Researcher: The target is a response regulator receiver protein from Acidobacteriota, possibly one domain of it: MKRFRLLIVDDEPLIRAGIRDGLSGRDDIEVAGECGSVSEAVDLLRSDEVDLVLLDVELPDGKGFDVIRRVGTYRMPAVVFVTAYDKYAIQAFEVNAVDYLLKPFDQSRLLASLDRVRDRLAGAGESLARRLEALIQSRETQWPQTLVVRQGERYDLISVTSVDWIEAANNYAVLHCGTVDHVFGETLASLETRLDPAKFLRVHRSVIVNSARIVAVHTMIGGVYELELRGGTRVKTGRQYRDRIRKLLGA

The starting design is a 64-residue minibinder: MEEVIEMIKNAKTEKELEKAEEKLYEILSEHIKNGGSMIESEEMSSIVLAKLKIERKMEEILSR

Co-folded model of the target and the binder:
Amino acid sequence: MKRFRLLIVDDEPLIRAGIRDGLSGRDDIEVAGECGSVSEAVDLLRSDEVDLVLLDVELPDGKGFDVIRRVGTYRMPAVVFVTAYDKYAIQAFEVNAVDYLLKPFDQSRLLASLDRVRDRLAGAGESLARRLEALIQSRETQWPQTLVVRQGERYDLISVTSVDWIEAANNYAVLHCGTVDHVFGETLASLETRLDPAKFLRVHRSVIVNSARIVAVHTMIGGVYELELRGGTRVKTGRQYRDRIRKLLGA
Amino acid sequence: MEEVIEMIKNAKTEKELEKAEEKLYEILSEHIKNGGSMIESEEMSSIVLAKLKIERKMEEILSR
């Protein structure tokens, strides 16, 4: 079993000890390090690979958001903020934090957050939604024909063929299916690995399209394309994806 | 949330959409204040979809 590695960043030793104690019954979780400042967190994140950082907002040498800025969002692991202040929730959402834990929190809230992050990062076979997809999947295909999304206590089943296109929104993927939209707590990168690449094409860092929904391809200045989908939706392609569109056109 | 959706539907200016966004962020803050998670819930799904509608409509207004 792959151990889930985390970094604890909080300037209060009692808080760090409480988090460690709350995790002591979990053999699947490793506290890879801990520190009490922005500068120390940046150094550790640059020199060590972790899956998640538990990040306090108020630190002696700045804000937890400064860690993200200095390391760079591209290089950051998943972030869960752990803080006494609810006023940073909007900023946390805008920087794509995976979760936000208000102090004081109990062990069950901490473990629930970590389990959800692990499920998001680990992919197929560990969540109930992924297990349901596996049960429904035909043995004749390697790609699921039904996607399962959790909505609190409900699980929605979505036919893959009903999906027109997918876009990223913060840490979520939004599946556009005609007039109905479904929100997955999953990255486009993760979702892309579960979709047939012959039928679903990543055309922008934030967009995947169902190739059967493309009705026109427009050339744009700068060697990028604009895709017109059935129903009138227009999607601009990213520069680093233009070769994929050229292949679609036979170039 | 019904109020925010109606505000987005009726908004015709950047300023009106900014008011809708402020209201949406109040809903997010209250969700967190009550111990809610940013992961997988009907509440967060509604917030994410409303945010997208605001962004999409803002693009329409600014591009005309």

How does it sit?

Modeller: All structures and binding outcomes here are computational estimates, not measurements. The binder's second helix lies against target Ile90 and Phe93. The following loop sets binder Met38 against target Phe93, Asp99 and Tyr100, and the third helix crosses target Tyr172, Val174 and Val183.

Researcher: In the second helix, Tyr25 touches target Ile90 and Phe93 and hydrogen-bonds to Glu94, while Ile32 meets target Ala89, Tyr100 and Leu102. What does Tyr25Met/Ile32Met do?

Modeller: It ranks about the same, so the starting design stays. Met25 keeps only target Ile90, and Met32 loses Leu102. Gains elsewhere, including a backbone hydrogen bond between binder Glu42 and target Gln151, may compensate.

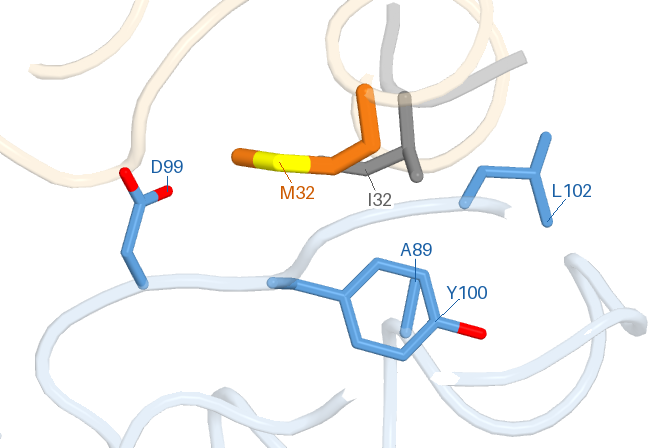
Ile32Met near target Ala89, Tyr100 and Leu102, with the old side chain gray, the new one orange and target residues blue. Only one of the repeated predictions is pictured each time, with dashes for its possible hydrogen bonds; the text counts only contacts that most of the models share.

Researcher: And Met38Ile/Lys51Arg? Besides its packing, Met38 makes backbone hydrogen bonds to target Asp99 and Tyr172. Lys51, in the third helix, grazes target Phe93 and Asn170.

Modeller: The predicted effect is negative. Ile38 keeps those bonds but trades target Phe93 for Ala97 and Val98, while Arg51 makes little contact. Losing the aromatic neighbour may be the cost.

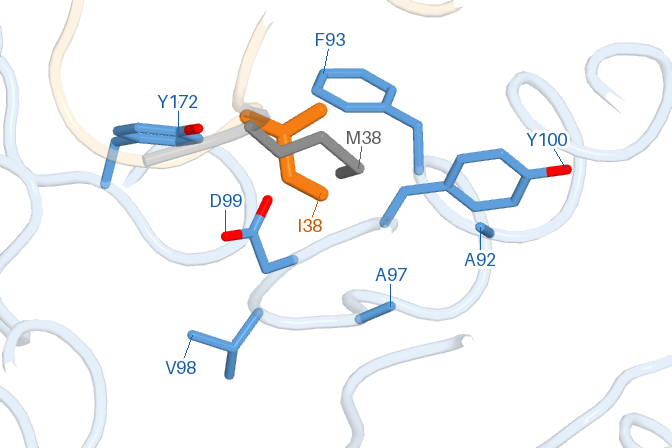
Met38Ile among target Phe93, Ala97, Val98 and Tyr100.

Researcher: What about Lys33Gln/Ser37Ile/Met38Leu? Just ahead of Met38, Lys33 skims target Asp86 and Leu102, and Ser37 hydrogen-bonds to target Asp99.

Modeller: This variant is predicted to bind more weakly. Gln33 hydrogen-bonds to target Asp86, but Ile37 exchanges its bond for contact with Arg116, and Leu38 misses both Phe93 and Tyr100. Lost aromatic packing is again a possible cause.

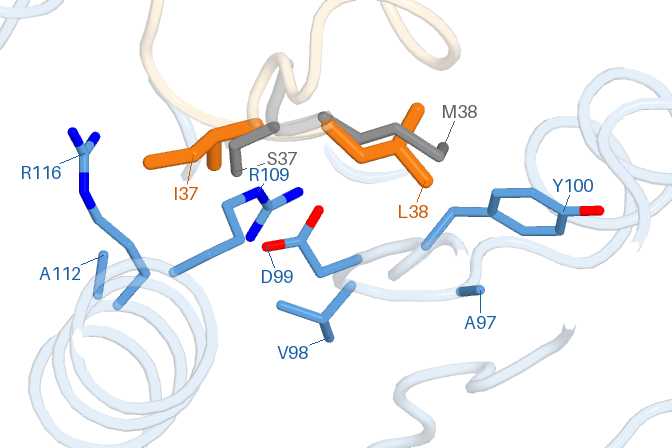
Met38Leu and Ser37Ile near target Val98, Asp99 and Arg116.

Researcher: Ser29Arg/Met38Phe changes that same methionine and a second-helix serine that only brushes target Ile90. How does it fare?

Modeller: It ranks better and becomes the best design so far. Phe38 keeps methionine's contacts and adds target Ala92, Ala97 and Val98, so its ring probably fills this largely nonpolar patch more fully. Arg29 forms a salt bridge with target Asp86 and rests against Lys87 and Ile90. Either substitution could supply the gain.

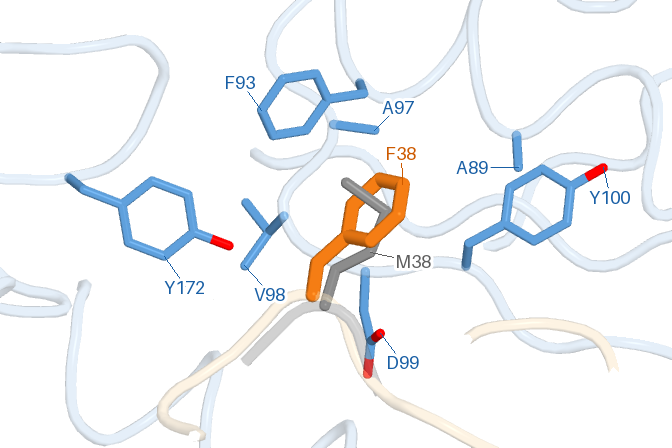
Met38Phe among target Phe93, Ala97, Val98 and Tyr100.

Researcher: On that design, Leu28 touches target Phe93, Glu40 bonds backbone to backbone with target Gly152, and Leu49 meets target Val174, Asp181 and Val183. What of Leu28Val/Glu40Ala/Leu49Met?

Modeller: It is predicted to weaken binding. Ala40 and Met49 preserve their contacts, but the shorter Val28 hardly reaches the target. Thinner packing along the second helix may be responsible, though that substitution isn't isolated.

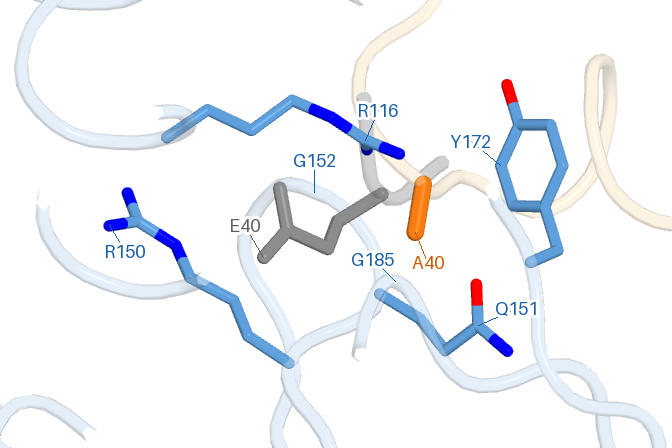
Glu40Ala near target Arg116, Arg150 and Gly152.

Researcher: And Tyr25Val alone? The tyrosine now lies against target Ile90 and hydrogen-bonds to Glu94.

Modeller: The predicted effect is positive, and it is carried forward. Val25 touches only target Ile90. Binder Lys51 settles against target Phe93 and Glu94, while binder Leu28 shifts from Phe93 to Ala89. A smaller side chain may let the helices seat better, outweighing the lost bond.

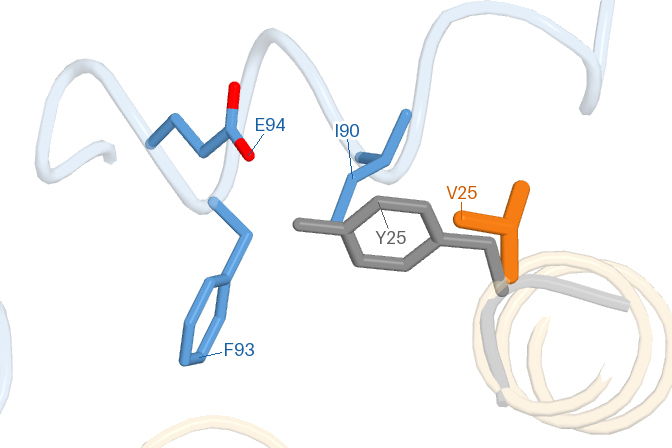
Tyr25Val beside target Ile90, Phe93 and Glu94.

Researcher: How about Glu21Tyr/Ile39Leu/Arg56Lys? Second-helix Glu21 sits near the like-charged target Glu94, loop Ile39 touches target Ala112 and Arg116, and third-helix Arg56 forms a salt bridge with target Glu167.

Modeller: The ranking hardly moves, so none is kept. Tyr21 meets target Ile90 and hydrogen-bonds to Glu94, Leu39 retains only Arg116, and Lys56 preserves the bridge. Binder Glu55 now approaches target Glu94, perhaps replacing one repulsion with another.

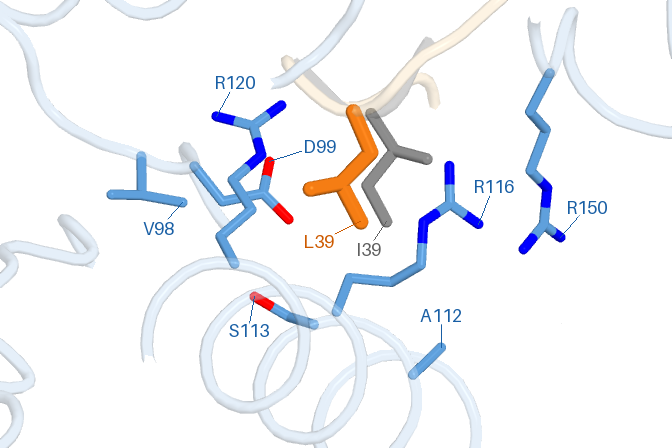
Ile39Leu near target Asp99, Ala112 and Arg116.

Researcher: Arg29 pairs with target Asp86. In the third helix, Ser45 hydrogen-bonds to target Gln151, and Val48 nestles among target Phe93, Tyr172 and Val183. What happens with Arg29Asn/Ser45Tyr/Val48Phe?

Modeller: It ranks far worse. The salt bridge and the hydrogen bond disappear. Both new rings find contacts, but binder Leu49 loses target Asp181 and binder Leu52 loses Val174, suggesting that their bulk pushes the helix outward.

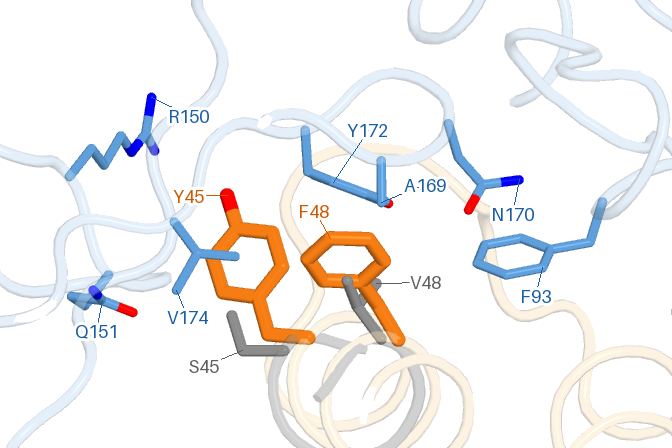
Val48Phe and Ser45Tyr near target Phe93, Gln151 and Tyr172.

Researcher: And Glu14Lys/Glu21Tyr/Ile47Phe? Glu21 neighbours target Glu94, while Glu14 and Ile47, in the second and third helices, have no lasting target contact.

Modeller: This variant is predicted to bind more tightly and becomes the best design so far. Tyr21 rests on target Ile90, Phe47 reaches target Phe93, and Lys14 has no stable partner. Added aromatic packing is a plausible reason, although Tyr21 brought no net gain in its earlier combination.

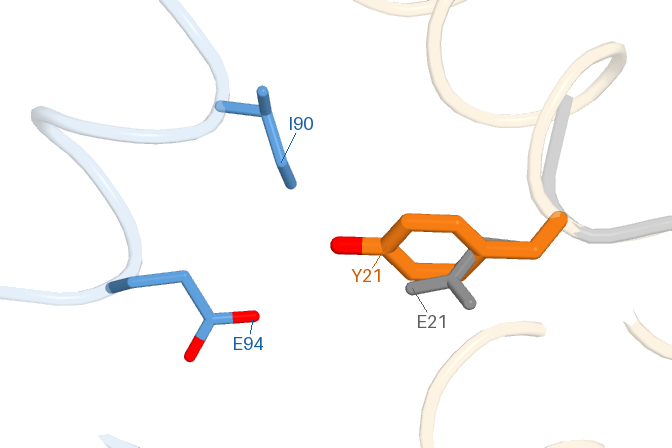
Glu21Tyr beside target Ile90 and Glu94.

Researcher: Leu52, in the third helix, leans on target Glu167. What does Leu52Val do?

Modeller: The predicted effect is neutral, and leucine stays. Val52 only grazes target Glu167, Ala169 and Val174, so close packing here seems to contribute little.

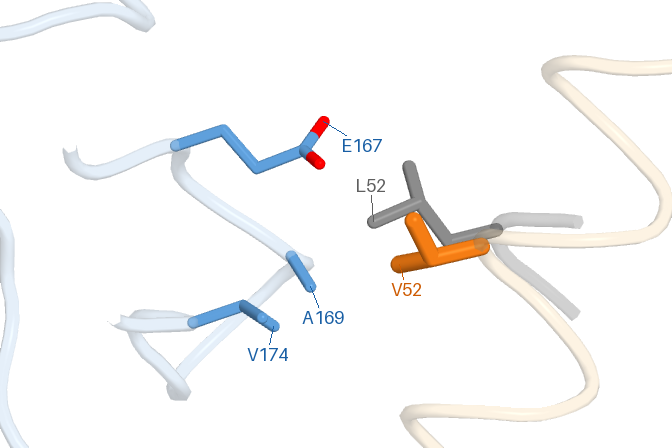
Leu52Val near target Glu167, Ala169 and Val174.

Researcher: What about Ile39Leu alone, where isoleucine now touches target Asp99 and Arg116?

Modeller: It ranks about level and isn't adopted. Leu39 keeps only Arg116, and binder Leu52 regains target Val174. This loop position apparently tolerates either branching pattern.

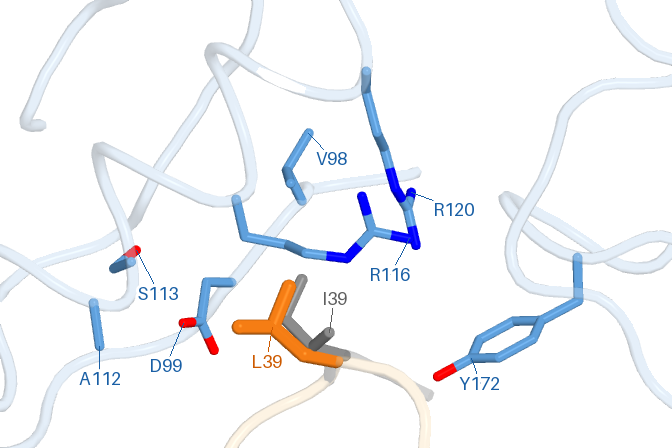
Ile39Leu beside target Val98, Asp99 and Arg116.

Researcher: And that substitution within His31Tyr/Ile39Leu/Glu40Asp? Second-helix His31 has no regular partner, while Glu40 bonds to the backbone of target Gly152 and touches Gly185.

Modeller: Predicted binding is essentially unchanged, so the design stands. Tyr31 remains unengaged, and Leu39 meets target Val98, Asp99 and Arg116. Asp40 swaps glutamate's contacts for a salt bridge with target Arg116, possibly an even trade.

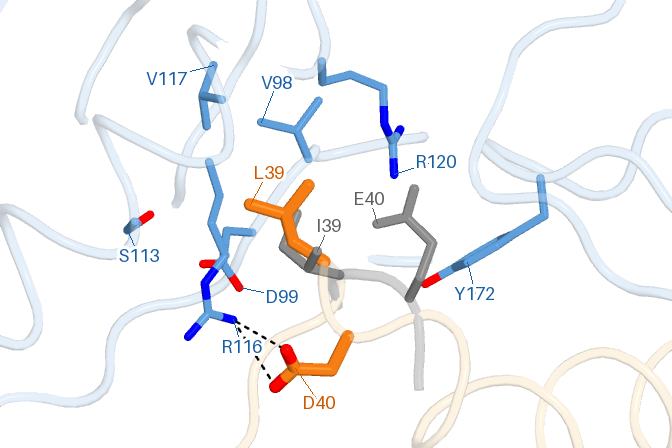
Ile39Leu and Glu40Asp near target Val98, Asp99 and Arg116.

Researcher: Arg29 lies against target Asp86 and Lys87. Binder Ser37 skims target Asp99 and Arg109, and binder Ser41 skims Gln151 and Gly152. How does Arg29Tyr/Ser37Lys/Ser41Lys fare?

Modeller: It is far less likely to bind, by the model. The binder can't be placed reliably, so no new contacts explain this. Removing the Asp86 salt bridge and adding positive charge near target arginines could both hurt.

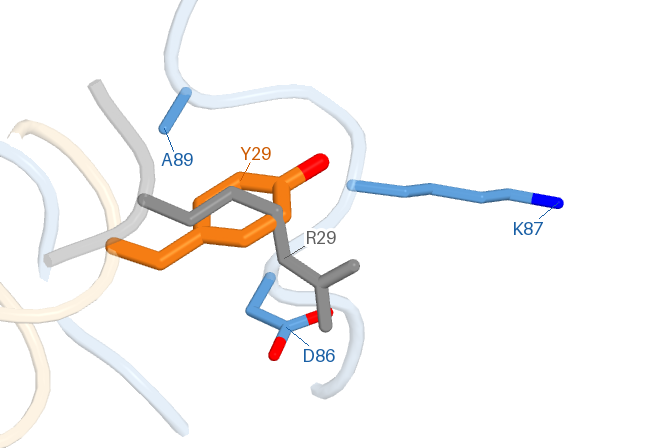
Arg29Tyr with target Asp86, Lys87 and Ala89.

Researcher: What does Glu40Asp do alone, shortening the loop residue that meets target Gly152 and Gly185?

Modeller: It ranks much the same, and glutamate stays. Asp40 keeps the Gly152 bond and touches target Arg150 instead of Gly185. A bond between backbones probably depends little on side-chain length.

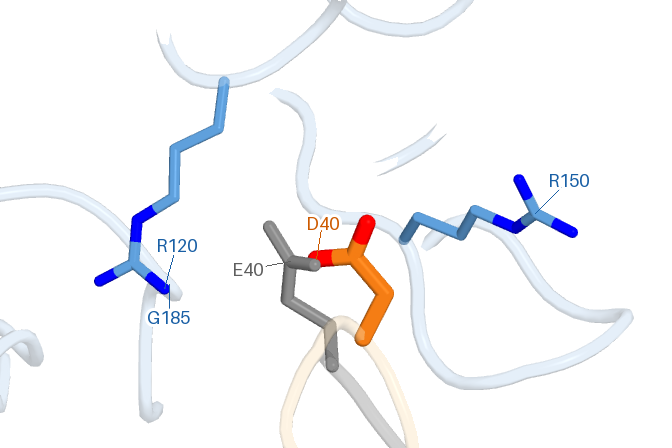
Glu40Asp near target Arg120, Arg150 and Gly185.

Researcher: And Arg56Lys alone, at the salt bridge with target Glu167?

Modeller: No real change is predicted, so arginine remains. Lys56 forms the same bridge, suggesting that either positive side chain serves.

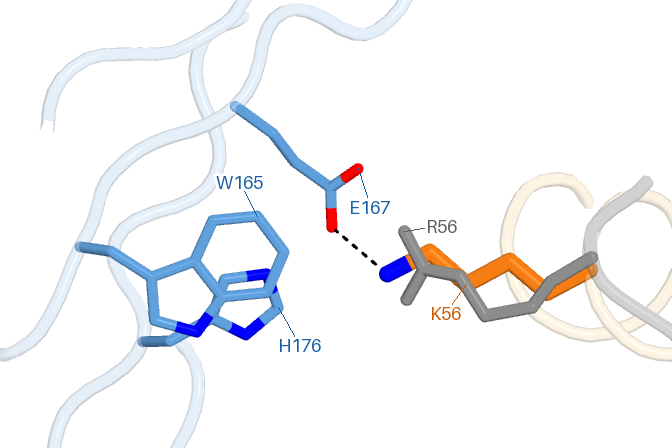
Arg56Lys near target Trp165, Glu167 and His176.

Researcher: What about Ile39Leu/Arg56Lys, changing the contacts with target Asp99, Arg116 and Glu167 together?

Modeller: The pair ranks alongside the best design so far and isn't kept. Leu39 loses Asp99 but holds Arg116, and Lys56 maintains the bridge, much as each conservative substitution does separately.

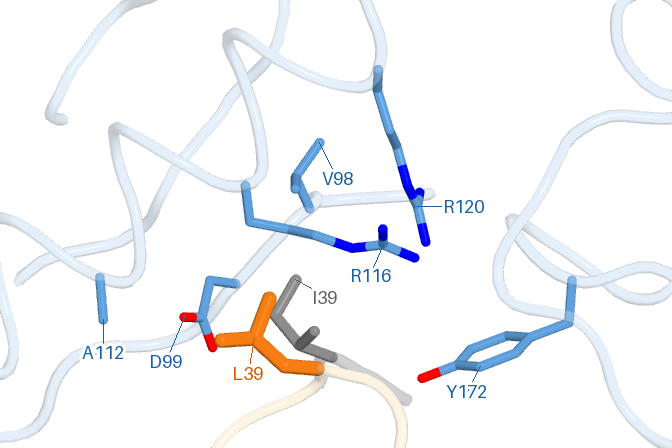
Ile39Leu with target Val98, Asp99 and Arg116.

Researcher: Which design is best overall?

Modeller: The one carrying Glu14Lys/Glu21Tyr/Tyr25Val/Ser29Arg/Met38Phe/Ile47Phe, which ranks far better than the start and has a confidently predicted interface: MEEVIEMIKNAKTKKELEKAYEKLVEILREHIKNGGSFIESEEMSSFVLAKLKIERKMEEILSR

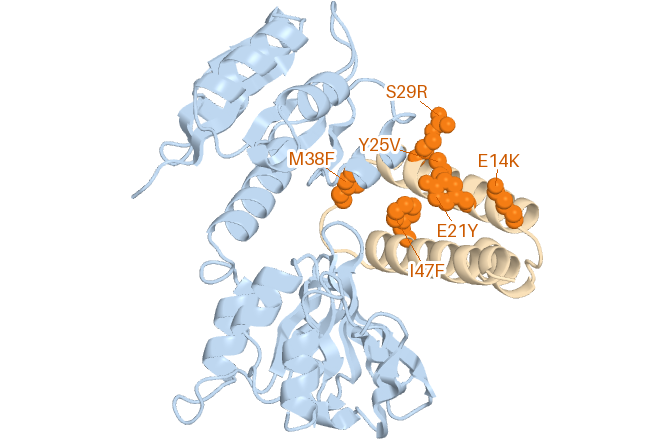
The whole final complex, with the target pale blue, the binder pale orange and side chains that differ from the start as orange spheres.

Researcher: What does this target want from a binder?

Modeller: The predictions favor nonpolar coverage around target Ile90, Phe93 and Tyr100: phenylalanine at binder positions 38 and 47, tyrosine at 21, leucine at 28 and a compact valine at 25. Of the retained substitutions, only Tyr25Val shows its benefit in isolation.

They also favor positive side chains facing target acids, with Arg29 at Asp86 and arginine or lysine at binder position 56 for Glu167. The binder loop holds target Asp99, Arg109, Gly152 and Tyr172 through backbone hydrogen bonds and tolerates conservative changes at 39 and 40. Along the third helix, a small polar Ser45 suits target Gln151, and aliphatic Val48 and Leu49 suit the surface around target Val183.

Judging from combined substitutions only, the predictions disfavor isoleucine or leucine at binder position 38, shortening Leu28, bulky rings at 45 and 48, losing Arg29, and lysines at 37 and 41.